Designing a nanobody against a VapB-type antitoxin

Target, a VapB-type antitoxin from Thermoprotei: MEPIKIKLSTGREVEINDDTVKILNKYVRTQMTLEELAKELGLNGWEEAYDLIKQVPAWIMWYPETIYKRS

Starting nanobody: QVQLQESGGGVVGPGGSLRLACAFSGRVSSIFSVAWFRQTPGEERDFVAAIRWSDGSTSYGDFVEGRFTITRDNAKNTVNLQMNFLKPEDTADYYCAARVFDSDGRLSEYWGQGTQVTVSS

Co-folded model of the target and the binder:
């Protein structure tokens, strides 16, 4: 997929690429906390993770690879 | 906990329109996003549409082709799916689902029971 760049309120830029999408899919499919998501993405605390997911396109948060096969 | 209830399904001819509603009850203040999916017997669920709670931004599955619109109504605690130019291949059970934050920032997923849409010639 083509990279998307998101700028957090802290000034940090985050690239949404295949690796980032895999981590985001893990977040939505498991019992990960925002703090754990921040650690996986190399972000500074849960606040940056929260800021990030509020800017990620909605389809990424709903269309993880396996949600399509949950029937 | 959040409960979801779909309504608005029914039978319509090709080219017709239906408006589905997903009503929420319970802990609605922590909703992160709501989506619609559809499913035909023996097949996997297909993504139809989603709306992000923070800013109202929307996404649609490719097969929608501009025919459906997802909206939210904060006053009524509902999300609606306006479906226009319906085709026989849109026949399915339509489900709404919500992703909701818990106290540790985990996302929990809740589903409604579904509402049947039938498009028949």

The site is largely helical. Target W62 lies among binder S33, A35, F37, F47, A50, A97 and R99. The binder's CDR2 loop meets target K54 to W59, while CDR3 reaches target Y27, V28, Y50 and the loop around Q31. Numbering is sequential along each chain, not an antibody scheme.

All structures and binding outcomes here are computed, with no measurements behind them. Each variant is built on and compared with the baseline, the best design so far.

Problem. What does A35E + R52Y, in CDR1 and CDR2, do?

Solution. It brings a large predicted loss. Binder A35 lay against target W62, and binder R52 hydrogen-bonded to the backbone of target K54, Q55 and V56. The variant cannot be placed reliably; a buried charge or missing hydrogen bonds could be responsible.

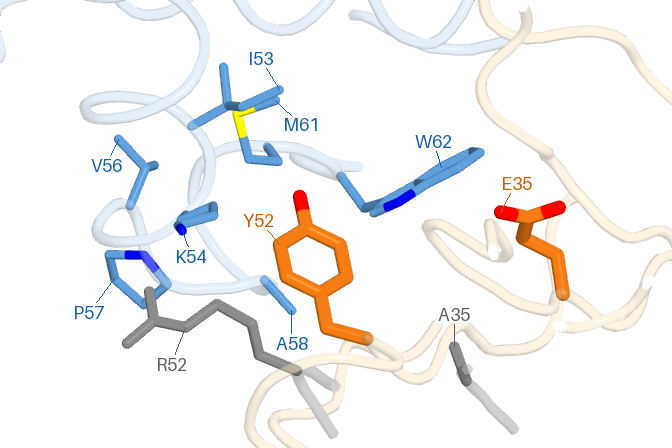
R52Y + A35E near target K54, V56 and W62, with old side chains gray, new ones orange and target residues blue. Dashes in these pictures mark polar contacts in a single prediction; a bond that most other predictions lack is treated as absent in the text.

Problem. How does A98P + L107V, both in CDR3, fare?

Solution. The predicted loss is large, and the binding geometry uncertain. Binder A98 grazed target W62, and binder L107 rested on target Y27. Proline may distort the loop, or the shorter valine may fall short of the ring.

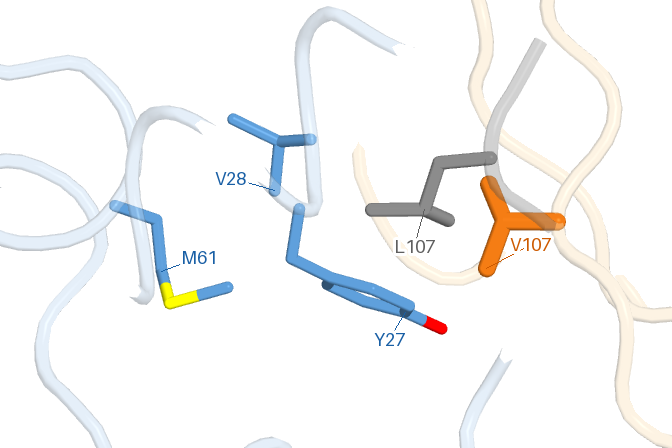
L107V beside target Y27, V28 and M61.

Problem. What follows from F32I + R106V, in CDR1 and CDR3?

Solution. Predicted binding hardly changes, so the baseline stays. Binder I32 only brushes target I53 and M61, where phenylalanine sat closely. Binder V106 keeps contact with target Q31 and T33 but loses arginine's hydrogen bond to the Q31 backbone. New contacts elsewhere, including binder L107 with target V28, may compensate.

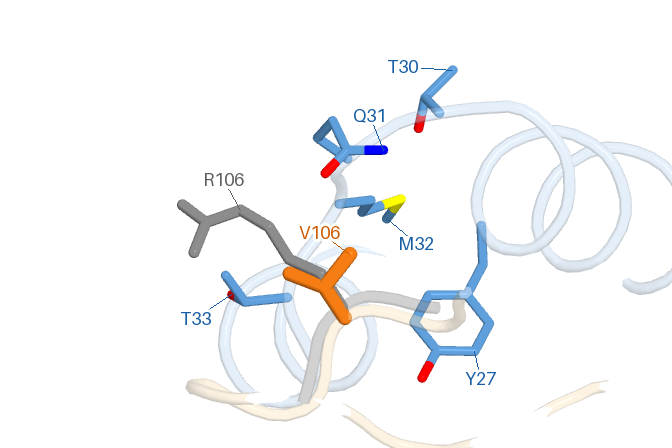
R106V beside target Q31 and T33.

Problem. What about R99W + R106H in CDR3?

Solution. A large predicted loss results, with no dependable placement. Binder R99 hydrogen-bonded to the backbone of target V28 and M61, as binder R106 did to target Q31. Tryptophan may be too bulky here, though its effect is not isolated.

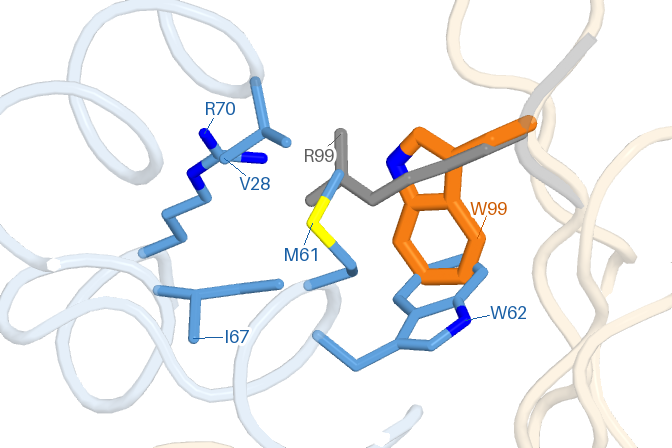
R99W, overlaid on the earlier pose, near target V28, M61 and W62.

Problem. How does A35I + R52M compare?

Solution. It gives a predicted loss and an unresolved fit. Branched isoleucine may crowd target W62 where alanine fitted, and methionine cannot donate the hydrogen bonds that arginine offered the target backbone.

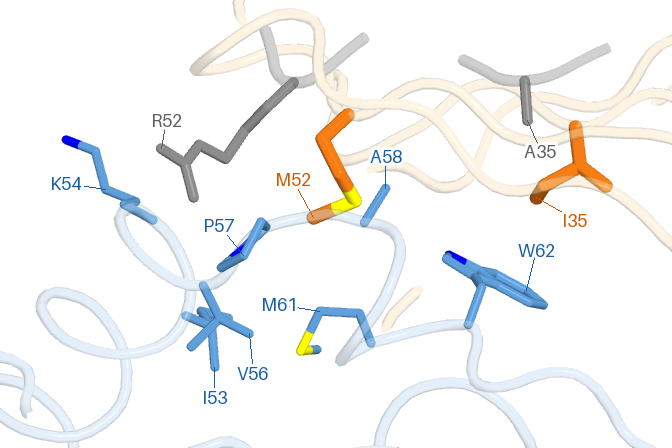
R52M + A35I near target K54, V56 and W62.

Problem. What happens with R52E + A97M, in CDR2 and CDR3?

Solution. The variant shows a large predicted loss and no settled position. Glutamate cannot replace arginine as a donor to backbone carbonyls, and methionine needs more room than binder A97 occupied against target W62. Either could matter.

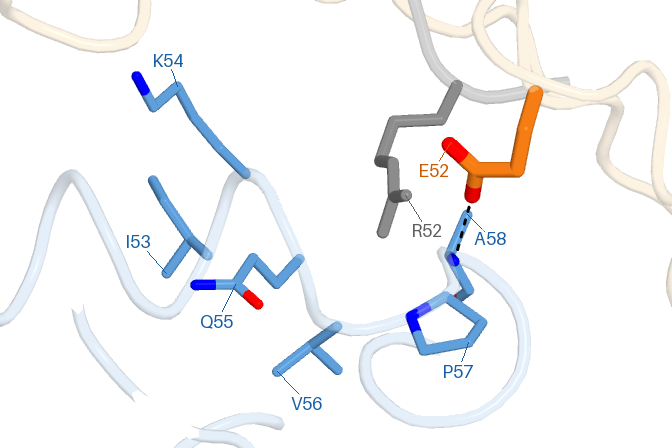
R52E beside target K54, Q55 and V56.

Problem. What is the effect of R106L + E109Y in CDR3?

Solution. This is a large predicted loss, without a trustworthy model of the complex. Binder R106 engaged target Q31 and T33, while binder E109 skimmed target I67 and R70. Since a variant with valine at 106 was tolerated, suspicion falls tentatively on the tyrosine.

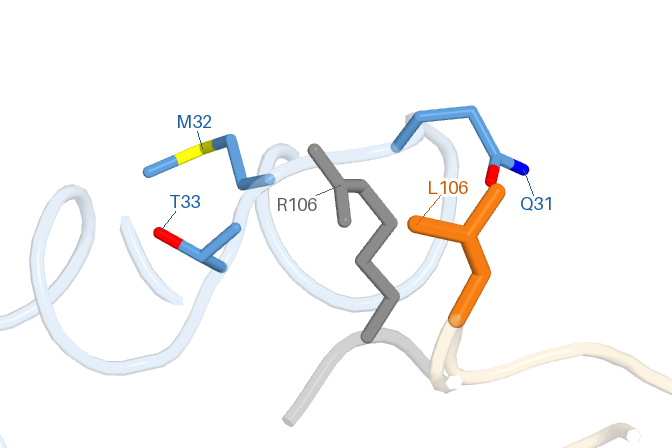
R106L, overlaid on the earlier pose, near target Q31, M32 and T33.

Problem. What does R99D do alone?

Solution. It causes a large predicted loss. Arginine lay along target V28 and W62 and donated hydrogen bonds to the target backbone. The new contacts are uncertain, but a short, negative aspartate probably suits neither the nonpolar surface nor the carbonyls.

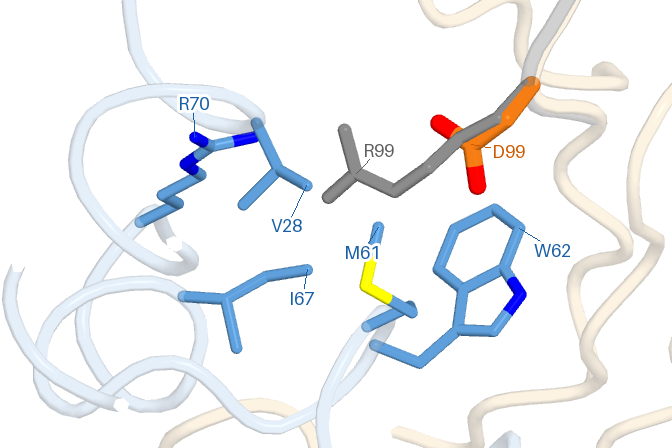
R99D, overlaid on the earlier pose, near target V28, M61 and W62.

Problem. How does F32A + A97S, in CDR1 and CDR3, turn out?

Solution. A large predicted loss follows, leaving the orientation unclear. Alanine removes the ring that covered target I53 and M61, and serine adds a polar group where binder A97 met target W62. Both plausibly weaken nonpolar packing.

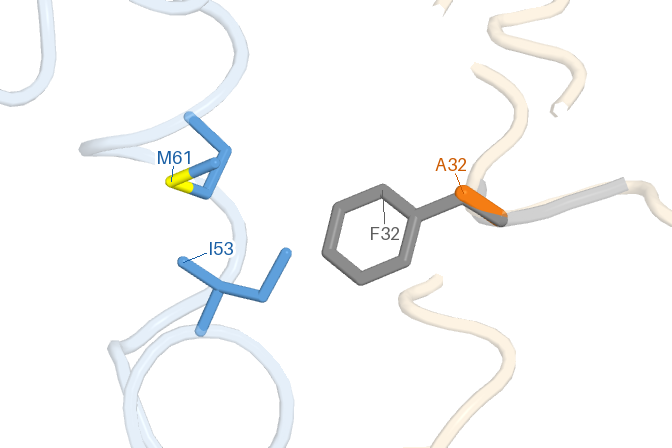
F32A, overlaid on the earlier pose, near target I53 and M61.

Problem. What comes of V34I in CDR1?

Solution. The prediction is essentially unchanged, and the replacement is not kept. Valine and isoleucine both make only glancing contact with target W62, so the extra carbon seems to add little.

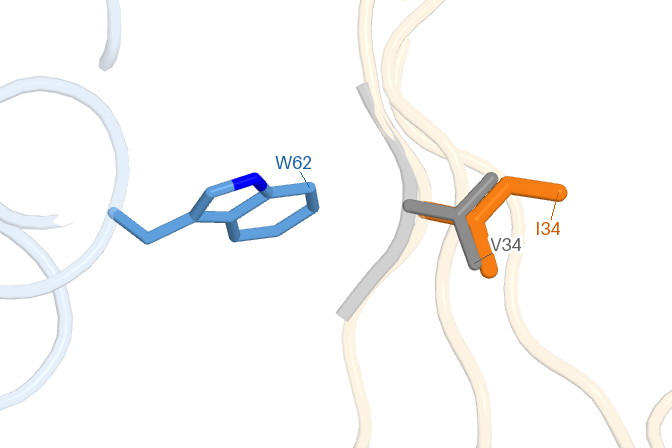
V34I near target W62.

Problem. And S54R in CDR2?

Solution. The outcome is a predicted loss. Binder S54 sat against target K54, so arginine may introduce repulsion between positive charges, although the variant's structure is too uncertain to confirm this.

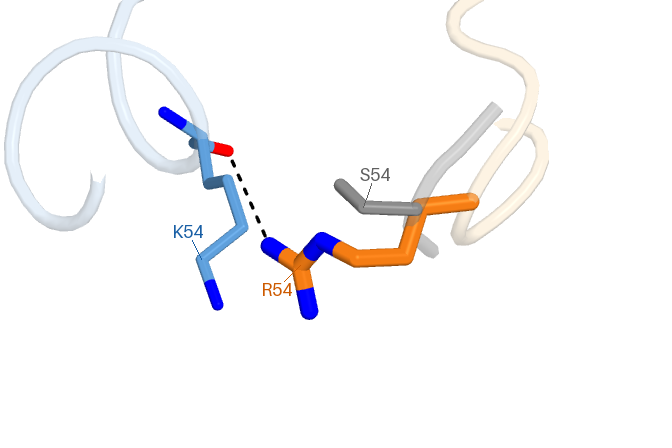
S54R beside target K54.

Problem. Where does A50G + L107Y, in CDR2 and CDR3, lead?

Solution. It leads to a large predicted loss, with no credible arrangement. Glycine removes a methyl group that touched target W62, and tyrosine may not fit where leucine met target Y27.

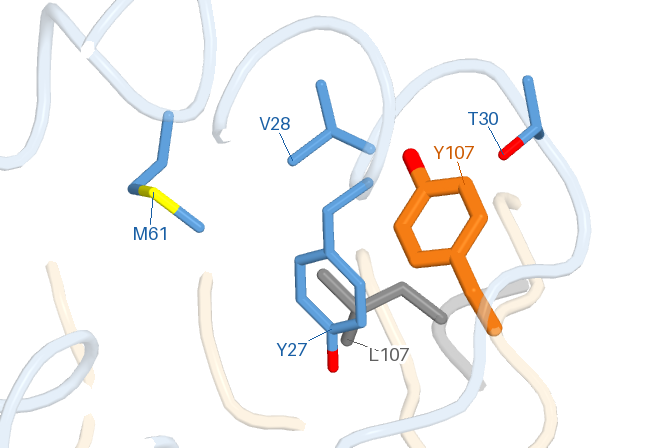
L107Y, overlaid on the earlier pose, near target Y27 and V28.

Problem. How does F101M in CDR3 fare?

Solution. It yields a predicted gain and becomes the baseline. Phenylalanine contacted target Y50 and I53; methionine keeps Y50 and meets target L34 in place of I53. Its flexible, nonpolar chain may follow this surface better than a rigid ring.

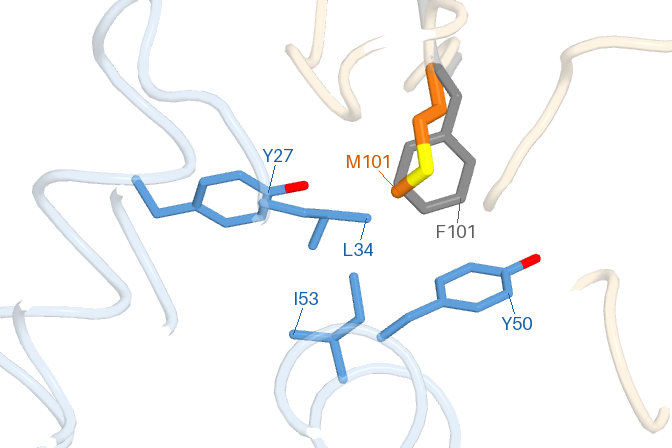
F101M among target Y27, L34, Y50 and I53.

Problem. What does V34F + A35I in CDR1 do?

Solution. The pair produces a large predicted loss and cannot be positioned with confidence. Both replacements enlarge side chains next to target W62, which suggests crowding. Both variants containing A35I lose ground, but neither tests it alone.

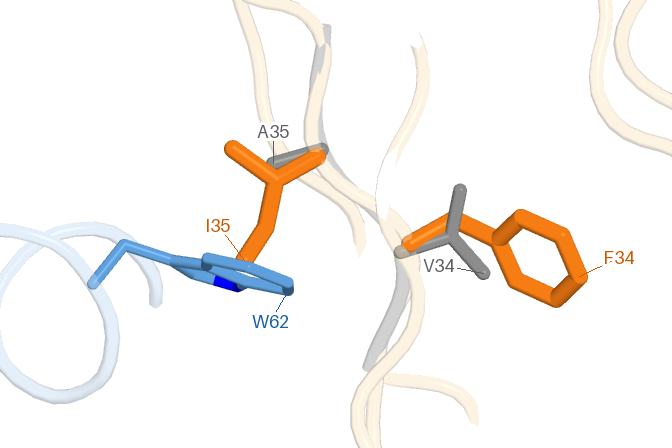
A35I + V34F, overlaid on the earlier pose, near target W62.

Problem. What about V34A + R99L, in CDR1 and CDR3?

Solution. A predicted gain carries both into the baseline. Binder A34 still just grazes target W62. Binder L99 gives up arginine's hydrogen bond to the target M61 backbone but nestles against target V28, M61 and W62, and binder F32 gains contact with M61. A medium-sized nonpolar residue may suit this patch better than arginine, aspartate or tryptophan, though V34A may share the credit.

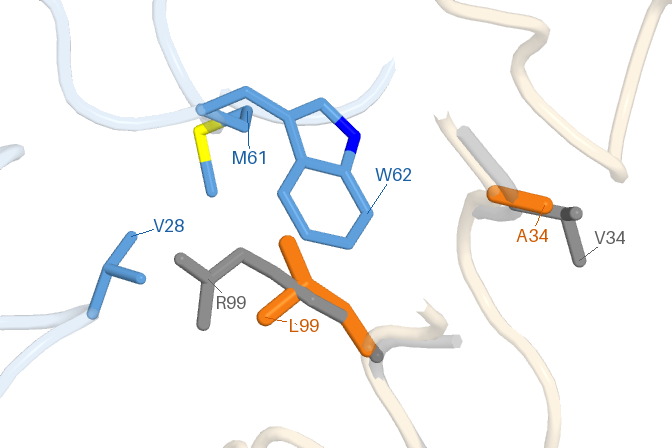
R99L + V34A near target V28, M61 and W62.

Problem. How does A34Y + E109F, in CDR1 and CDR3, compare?

Solution. The predicted loss is large. Binder F109 lies against target V28 and W62, where glutamate only brushed V28, and position 34 remains marginal to W62. Binder A50 loses contact with target A58, and binder R52 with target Q55. Added bulk may shift the interface, but the contacts explain the size of the loss poorly.

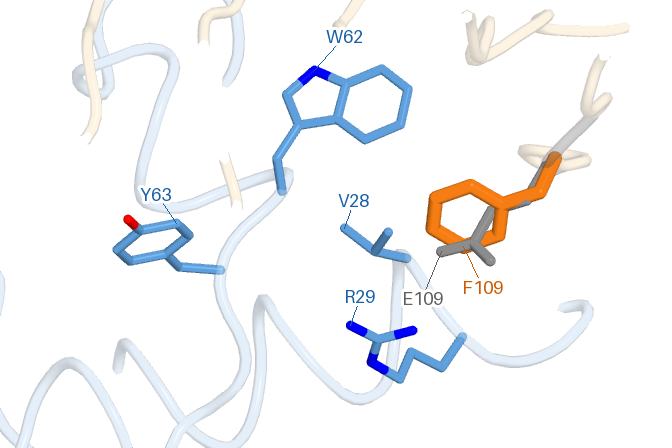
E109F near target V28, R29 and W62.

Problem. What results from S30G + E109R, in CDR1 and CDR3?

Solution. The result is a predicted gain, and both are kept. Binder position 30 has no consistent target contact before or after. Binder R109 now leans on target W62, though it also approaches the positive target R29. Arginine often pairs well with aromatic rings, which may outweigh the repulsion, but glycine could also help by altering its loop.

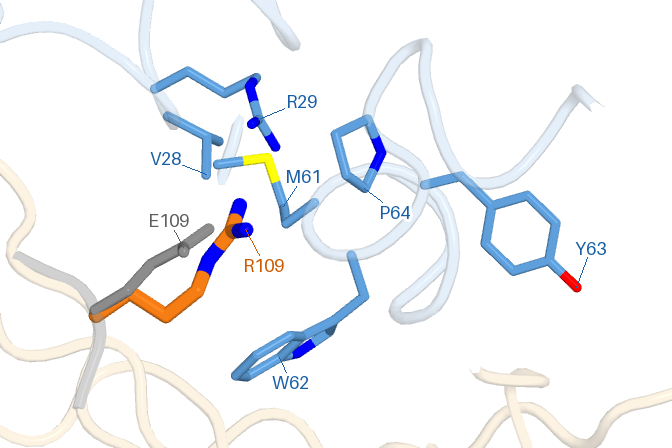
E109R near target V28, R29 and W62.

Problem. What does S57D + D104E, in CDR2 and CDR3, do?

Solution. Predicted binding stays level, so neither is adopted. Binder D57 gains a hydrogen bond to the target A58 backbone while binder S59 loses one there, possibly an even trade. Binder L99 also loses contact with target V28. Binder E104, like aspartate, touches target T33 and bonds backbone to backbone with target L34.

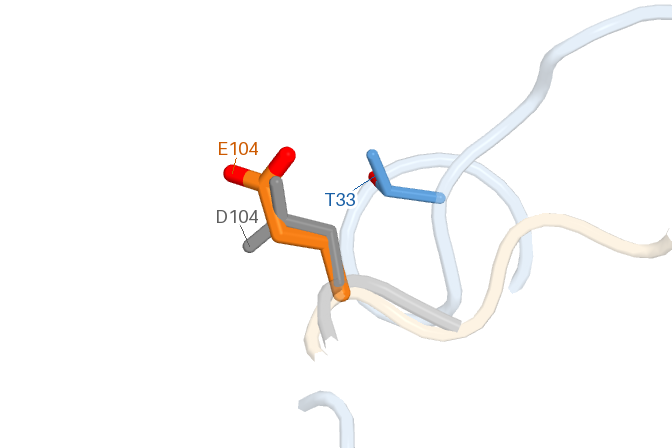
D104E beside target T33.

The best design carries S30G + V34A + R99L + F101M + E109R. It shows a large predicted gain over the start, with moderate confidence in the modelled interface.

Its sequence: QVQLQESGGGVVGPGGSLRLACAFSGRVSGIFSAAWFRQTPGEERDFVAAIRWSDGSTSYGDFVEGRFTITRDNAKNTVNLQMNFLKPEDTADYYCAALVMDSDGRLSRYWGQGTQVTVSS

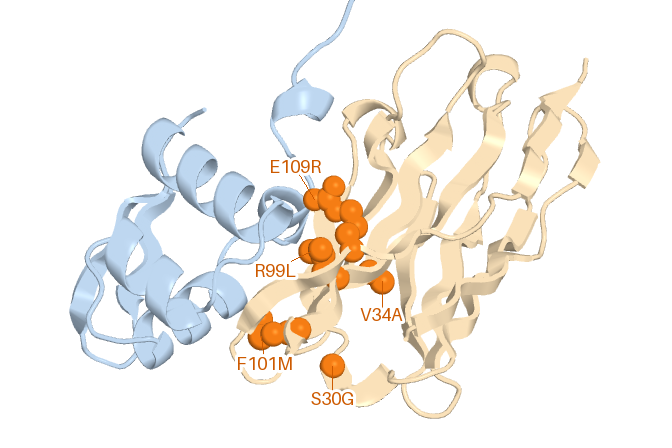
The final complex, with the target pale blue, the binder pale orange and side chains that differ from the start as orange spheres.

The predictions favor a binder that encloses target W62 with small alanines at 35, 50 and 97, aromatic F37 and F47, and a hydrogen bond from S33. Binder R52 and S59 supply hydrogen bonds to the target backbone, as does the main chain of binder D104. Nonpolar side chains cover the neighboring surface: binder L99 on target V28, M61 and W62, binder M101 on target Y50, binder F32 on target I53 and M61, and binder L107 on target Y27 and V28. Binder R109, tested only with G30, adds contact with target W62.

The predictions disfavor aspartate at binder position 99 and arginine at 54. Less certainly, because the evidence comes from paired replacements, they discourage aromatic residues at 34 or 109, larger residues at 35 or 97, and giving up binder R52 or L107.